# Designing a minibinder against a halobacterial GNAT acetyltransferase

A binder at this site on a GNAT family acetyltransferase from Halobacteria faced a mixed chemical problem. A small nonpolar patch lay among acidic and basic side chains, so covering it also meant accommodating charges of both signs.

Target sequence: MTERQADDRNGTNDRDEADDENEATGECETGENEPEHTVVAATMAELDALVDLWLALASDQREAGSHLRVEPNAQVVRDRLAEGIVSEEVFLARVRPTKDAPPGEASSGDDPVGFVLVSRERGSYERDADRGFVDALFVQPGARGRGIGSSLLDRGERRLAAAGVDVVGIEAMASNVDARRLYRRRGYELHRVELEKKLPDR

Starting binder, 76 residues: SDRAFRRILREIREYAADGRIPDELADFLVSVVEDGISVREALYTIARFKAPGEIDDEEIDFAIRVLREYRRALRR

Predicted complex (target, then binder):
């Protein structure tokens, strides 16, 4: 029932992480003990912005070889995000505005710079573990290197754990070495491999 | 199709009779099918039911499944 045709999940993971070790040191001191970014559950008020982020992700995946078209799927993406918002399965990140921001750049500090979408497996087959998935994880290029992707991933994983999920899956394009290294560093192990073969032209 | 719509309505009413969803949610889902409310509008309305925790995860999962079946039936 999820849109498992989505090479998007594989591609979404290409761009989400810089080095998590910098965040793990705890050396980041924002003034007044405020974090430099926040992660919150999405509401329907952010739906349009989230669709834009997903479409940007899909465009990047197309450049990486995804078979998923972008514009023809905008309504399907909107419906999927709305369903995820209702289920509290979408979380978004915002960067805290700096005090030195130029006047009159009223902040799109309310605009999300990244998001995560998770899901629970809802099949009719009985299994020995309750499974969940990170269906999409994206951070805008200008916001990377700040641990936002790790924060989003952590939040999505906590949501799934609260729902009783035992194992969480994530997919990455085979060529995306950086995403695969990040996920391994965060405890993900290779579970399933997908292979494809181009058939002769008709 | 009328057959698909009748099946969807029957399932909603059975869940409500079994106490698996609140009557308010059931009444709303019935109105979606009978009044031809769009799936998008229905999701906006259901989002308002969640606060403050008036609908649990299982009830939301049912509602989303109904809306997906309804969307499929509309494409007939």
């Amino acid at each position: 029932m999820t849109e498992r045709q989505a090479d998007d999940r594989n591609g979404t993971n290409d761009r989400d992480e810089a080095d998590d070790e910098n965040e793990a040191t705890g050396e980041c001191e924002t003034g007044e003990n405020e974090p430099e970014h926040t992660v919150v559950a999405a509401t329907m008020a952010e739906l349009d912005a989230l669709v834009d982020l997903w479409l940007a992700l899909a465009s990047d995946q197309r450049e990486a070889g995804s078979h998923l078209r972008v514009e023809p799927n905008a309504q399907v993406v909107r419906d999927r995000l709305a369903e995820g918002i209702v289920s509290e399965e979408v979380f978004l990140a915002r960067v805290r505005p700096t005090k030195d921001a130029p006047p009159g750049e009223a902040s799109s500090g309310d605009d999300p710079v990244g998001f995560v979408l998770v899901s629970r497996e809802r099949g009719s087959y009985e299994r020995d573990a309750d499974r969940g998935f990170v269906d999409a994880l994206f951070v805008q290029p200008g916001a990377r290197g700040r641990g936002i992707g790790s924060s989003l991933l952590d939040r999505g994983e906590r949501r799934l754990a609260a729902a009783g999920v035992d194992v969480v899956g994530i997919e990455a394009m085979a060529s995306n070495v950086d995403a695969r290294r990040l996920y391994r560093r965060r405890g993900y192990e290779l579970h399933r491999v997908e292979l494809e073969k181009k058939l002769p032209d008709r | 199709s009328d057959r698909a719509f009748r099946r969807i309505l029957r399932e909603i009413r059975e869940y409500a009779a079994d106490g698996r969803i609140p009557d308010e949610l059931a009444d709303f889902l019935v109105s979606v099918v009978e009044d031809g409310i769009s799936v998008r509008e229905a999701l906006y309305t259901i989002a308002r039911f969640k606060a403050p925790g008036e609908i649990d995860d299982e009830e939301i999962d049912f509602a989303i499944r109904v809306l997906r079946e309804y969307r499929r039936a509309l494409r007939r």

All structures and outcomes described here were computed, and none was measured in an experiment.

The target's nonpolar patch included helical residues M44, A82 and V86. Around it lay the acids D79, E83 and E88 and the arginines R78, R120, R122 and R159. The binder met this surface with helices 3 and 4. Each variant was made from the baseline, the best design up to that point, and compared with it. Substitutions always refer to the binder.

## 1. R71F

R71F was predicted to impair binding. Binder R71, on helix 4, had formed a salt bridge with target D79, and the variant could not be placed on the target with confidence. Phenylalanine is bulky but uncharged, so it probably left the carboxylate without a suitable partner.

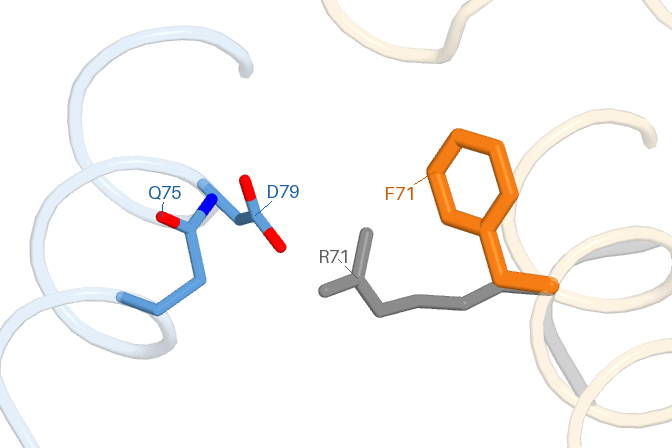
R71F laid onto the baseline's pose, with the old side chain in gray, the new one in orange, and target Q75 and D79 in blue. In every panel, a dashed line is a polar contact in that particular model; the text goes by what most predictions agree on, which may be fewer bonds.

## 2. R68A

With R68A, predicted binding was weaker. Binder R68, also on helix 4, had paired with target E83 while lying near the like charge of target R80. The alanine variant had no reliable binding geometry, suggesting that the attraction had been worth more than the repulsion cost.

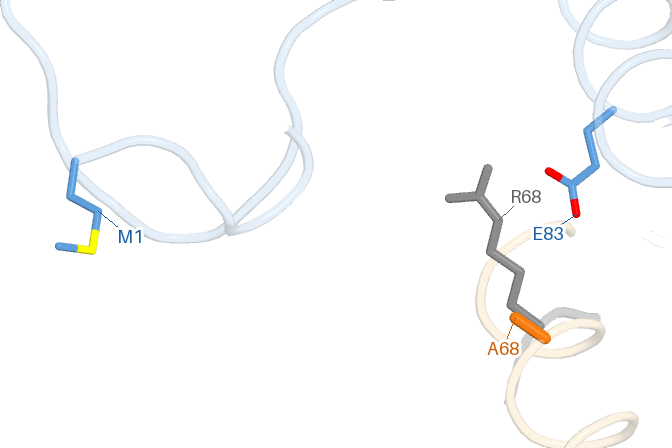
R68A with target M1 and E83.

## 3. R72N

R72N left predicted binding essentially unchanged. Neither arginine nor asparagine at this helix 4 position touched the target consistently, which probably explained why the charge was dispensable. The starting design remained the baseline.

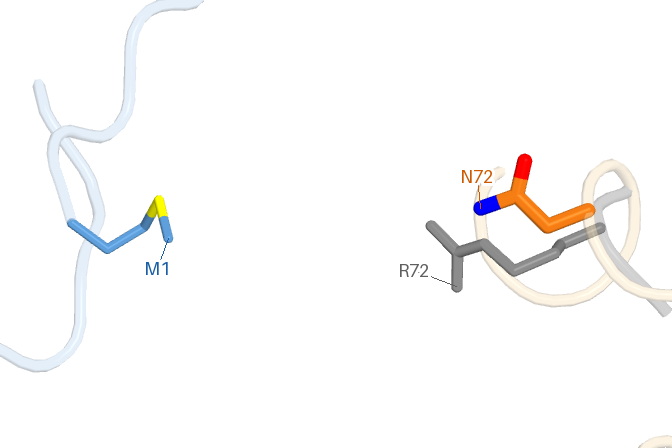
R72N with target M1.

## 4. K50L

The K50L variant was expected to be a weaker binder. On helix 3, binder K50 had rested against target V86, hydrogen-bonded to its backbone and formed a salt bridge with target E88. With leucine, the placement of the binder became uncertain. A purely nonpolar side chain apparently could not stand in for lysine's flexible stem and charged tip.

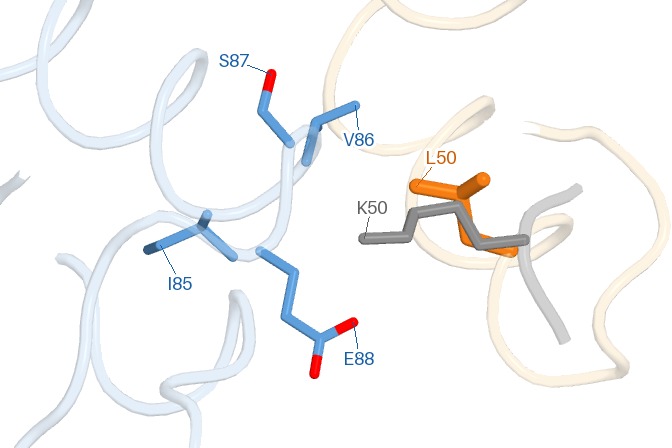
K50L laid onto the baseline's pose, with target I85, V86, S87 and E88.

## 5. I46L

I46L was predicted to improve binding, and this variant became the baseline. Isoleucine at this helix 3 position had only grazed target V86, whereas leucine settled against it. Leucine branches one carbon farther from the backbone, which may have brought its methyl groups within better reach of the valine. Elsewhere, binder R68 gained packing against target E83, while binder K50 lost its salt bridge to target E88.

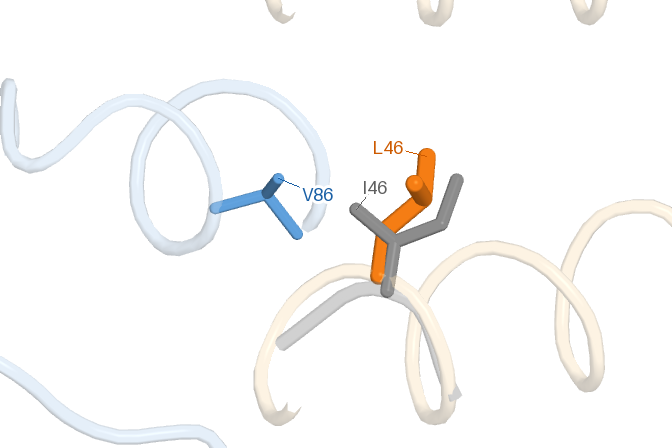
I46L with target V86.

## 6. I64V

Predicted binding was weaker after I64V. Both side chains, on helix 4, lay against target E83, so the contacts did not explain the difference. Valine is one carbon smaller and may have covered the glutamate's hydrocarbon stem less fully.

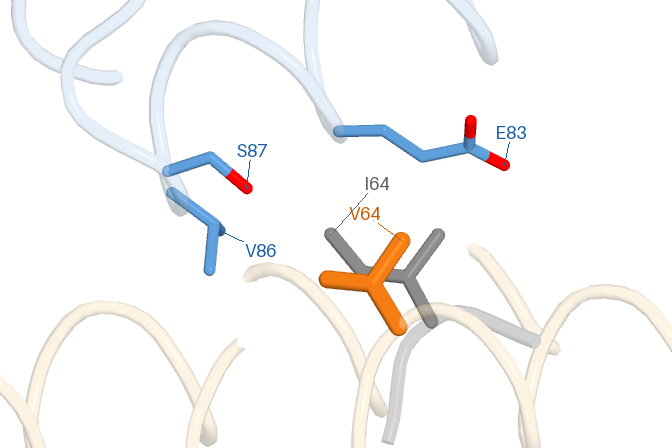
I64V with target E83, V86 and S87.

## 7. R68G

R68G gave a design expected to bind more weakly. The arginine had both lain along target E83 and paired with its charge, whereas glycine made no lasting contact with the target. As with alanine, losing that pairing seemed to outweigh any relief near target R80. Glycine may also have loosened helix 4.

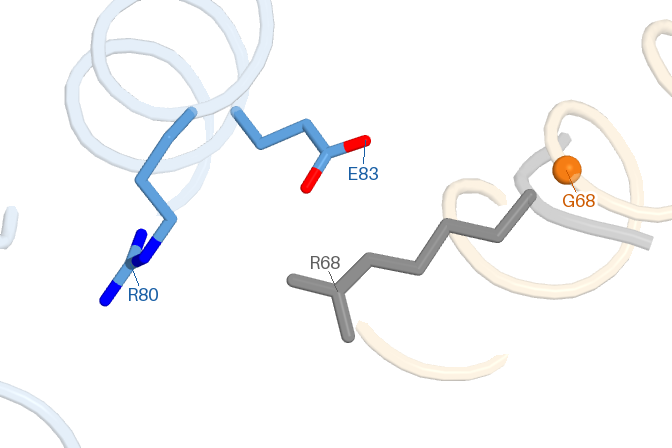
R68G with target R80 and E83.

## 8. D57E

D57E was predicted to impair binding. Binder D57, on helix 4, had leaned against target R120 and formed a salt bridge with target R159. Glutamate kept these interactions and added a salt bridge to R120, while binder A47 gained contact with target M44. The contacts therefore did not account for the outcome, although the longer side chain may have lost more freedom on being held in place.

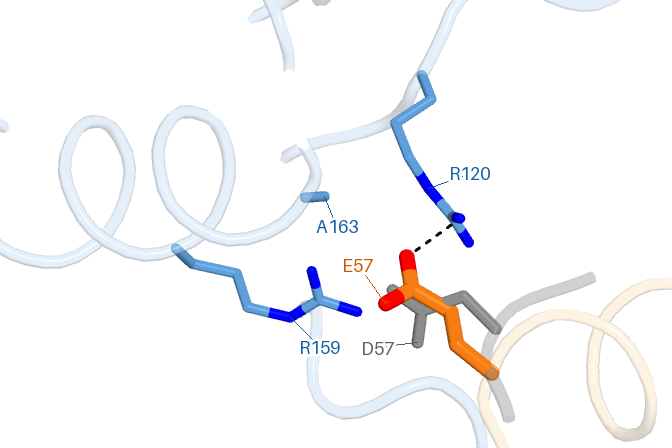
D57E with target R120, R159 and A163.

## 9. K50M

With K50M, predicted binding was much weaker, and no dependable arrangement of the complex emerged. In this baseline the lysine only brushed target V86 and E88, so a broken salt bridge could not explain the loss. Methionine resembles lysine in shape but, like leucine, lacks its charge. Together the variants suggested that this spot near target E88 favored a charged tip even without close pairing.

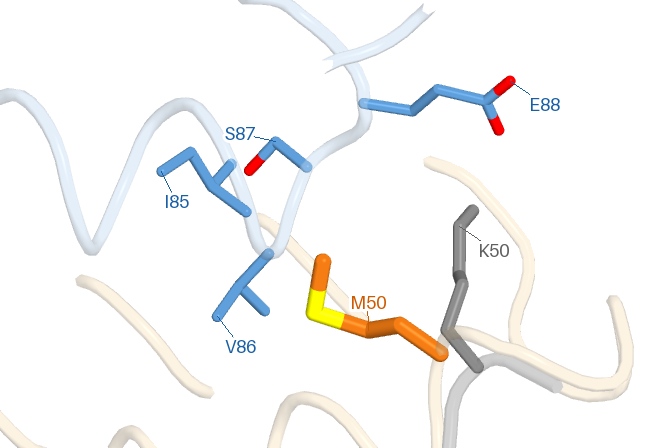
K50M laid onto the baseline's pose, with target I85, V86, S87 and E88.

## 10. R68Q

The R68Q variant was expected to be a weaker binder. Glutamine still lay against target E83 and removed the like charge near target R80, but it offered E83 a neutral hydrogen bond in place of a salt bridge. Taken with alanine and glycine, this pointed to positive charge as an important part of arginine's contribution.

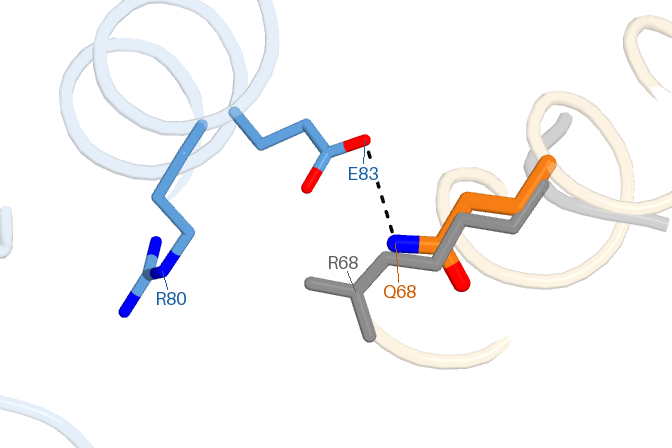
R68Q with target R80 and E83.

## 11. A47D

A47D weakened predicted binding. The helix 3 alanine had made only glancing contact with target M44 and V86. Aspartate pressed against both, and binder I64 also reached V86. The added contact probably came at a price: a carboxylate beside nonpolar groups gives up water without gaining a charged partner.

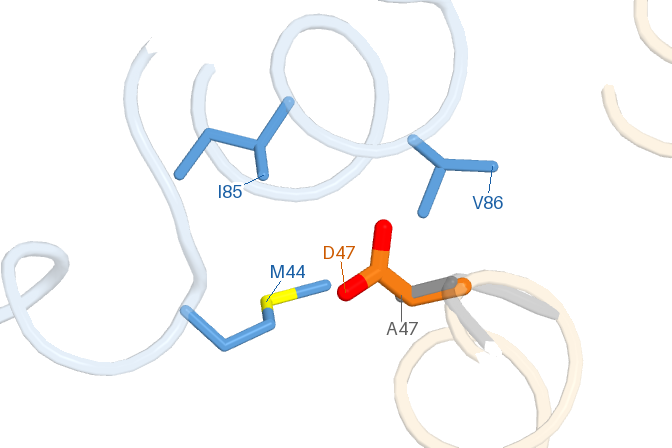
A47D with target M44, I85 and V86.

## 12. Y44R

Y44R was predicted to impair binding. The binder's tyrosine, on helix 3, had rested on target M44, but arginine scarcely reached it. Binder A47 gained contact with the methionine, apparently without compensating. A broad aromatic face probably suited this sulfur-containing, nonpolar side chain better than a mobile cation did.

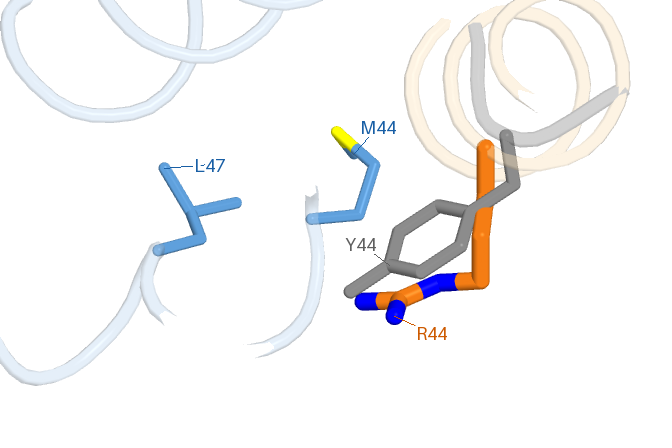
Y44R with target M44 and L47.

## 13. I60T

With I60T, predicted binding was stronger, and the substitution joined I46L in the baseline. The helix 4 isoleucine had contacted target V86 and S87, whereas threonine retained only V86. That change did not itself explain the gain. A smaller side chain bearing both a methyl and a hydroxyl may have fitted better at the polar edge of the patch.

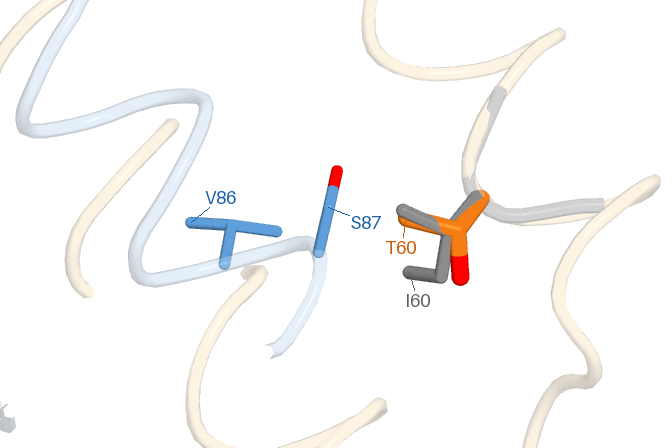
I60T with target V86 and S87.

## 14. L43F

The L43F variant was expected to be a far weaker binder. Binder L43, on helix 3, had nestled against target E83 and V86, and with phenylalanine the binder's position could no longer be predicted reliably. The larger, rigid ring was probably too bulky for the space that leucine had filled.

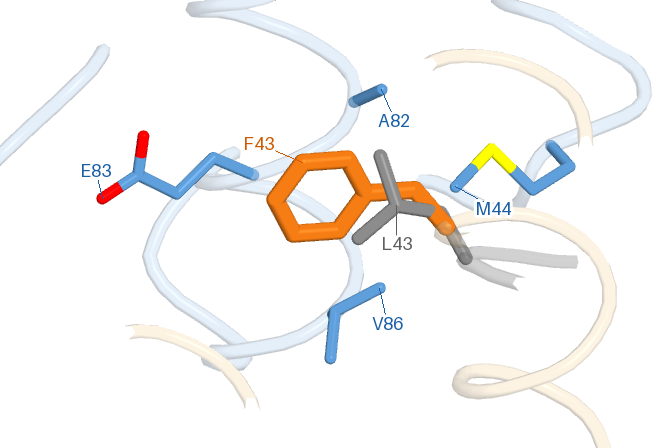
L43F with target M44, A82, E83 and V86.

## 15. R40E

R40E was predicted to improve binding and was carried into the baseline. Binder R40, on helix 3, had hydrogen-bonded to target Q75 but sat close to the positive charge of target R78. Glutamate gave up the hydrogen bond and formed a salt bridge with R78. Turning repulsion into attraction was the likely source of the gain.

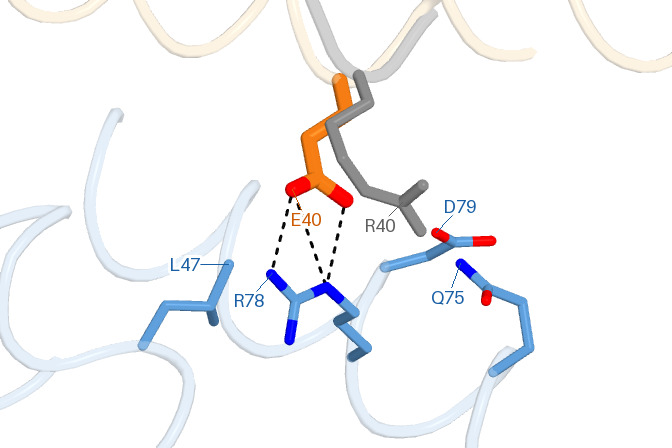
R40E with target L47, Q75, R78 and D79.

## 16. I64V

I64V, now made in the baseline containing R40E+I46L+I60T, again weakened predicted binding. Valine still touched target E83, binder L43 gained contact with target A82, and binder K50 no longer lay near the like charge of target R159. None of this explained the loss, but the same outcome in both backgrounds supported a preference for isoleucine's extra bulk.

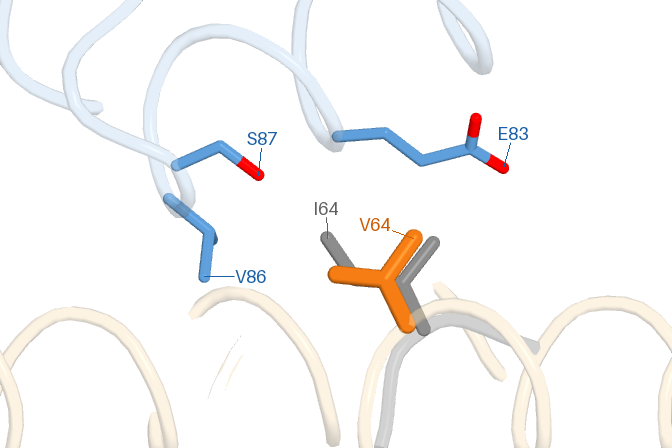
I64V with target E83, V86 and S87.

## The resulting design

The best design carried R40E+I46L+I60T. Its predicted binding was far stronger than that of the starting design, and its interface was modelled with confidence.

Final sequence: SDRAFRRILREIREYAADGRIPDELADFLVSVVEDGISVEEALYTLARFKAPGEIDDEETDFAIRVLREYRRALRR

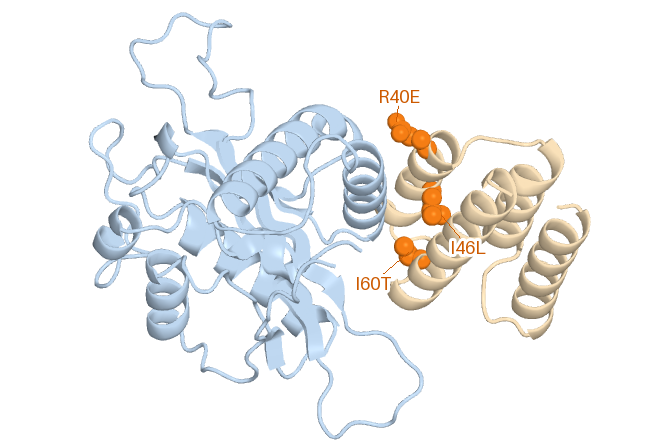
The final complex, with the target in pale blue, the binder in pale orange and the side chains that differ from the start as orange spheres.

## What this target wants from a binder

The predictions favored closely fitted side chains around target V86: leucine at binder positions 43 and 46, and the smaller, partly polar threonine at 60. They also favored tyrosine at binder position 44 against target M44, and isoleucine at 64 against target E83.

Around this center, they favored complementary charges. Binder E40 paired with target R78, binder R68 with target E83, and binder R71 with target D79 and E83. Binder position 57 was better served by aspartate than glutamate opposite target R159. Binder D61 bridged target R120 and R122, although it was never varied. Lysine was preferred at binder position 50, beside target E88, despite the nearby like charge of target R159.

The predictions argued against uncharged replacements at binder positions 50, 68 and 71, arginine at 40 or 44, an aromatic ring at 43, an acid at 47 and trimming 64 to valine. Added contacts alone were a poor guide, and the favored side chains appeared to be those matching their surroundings in both size and charge.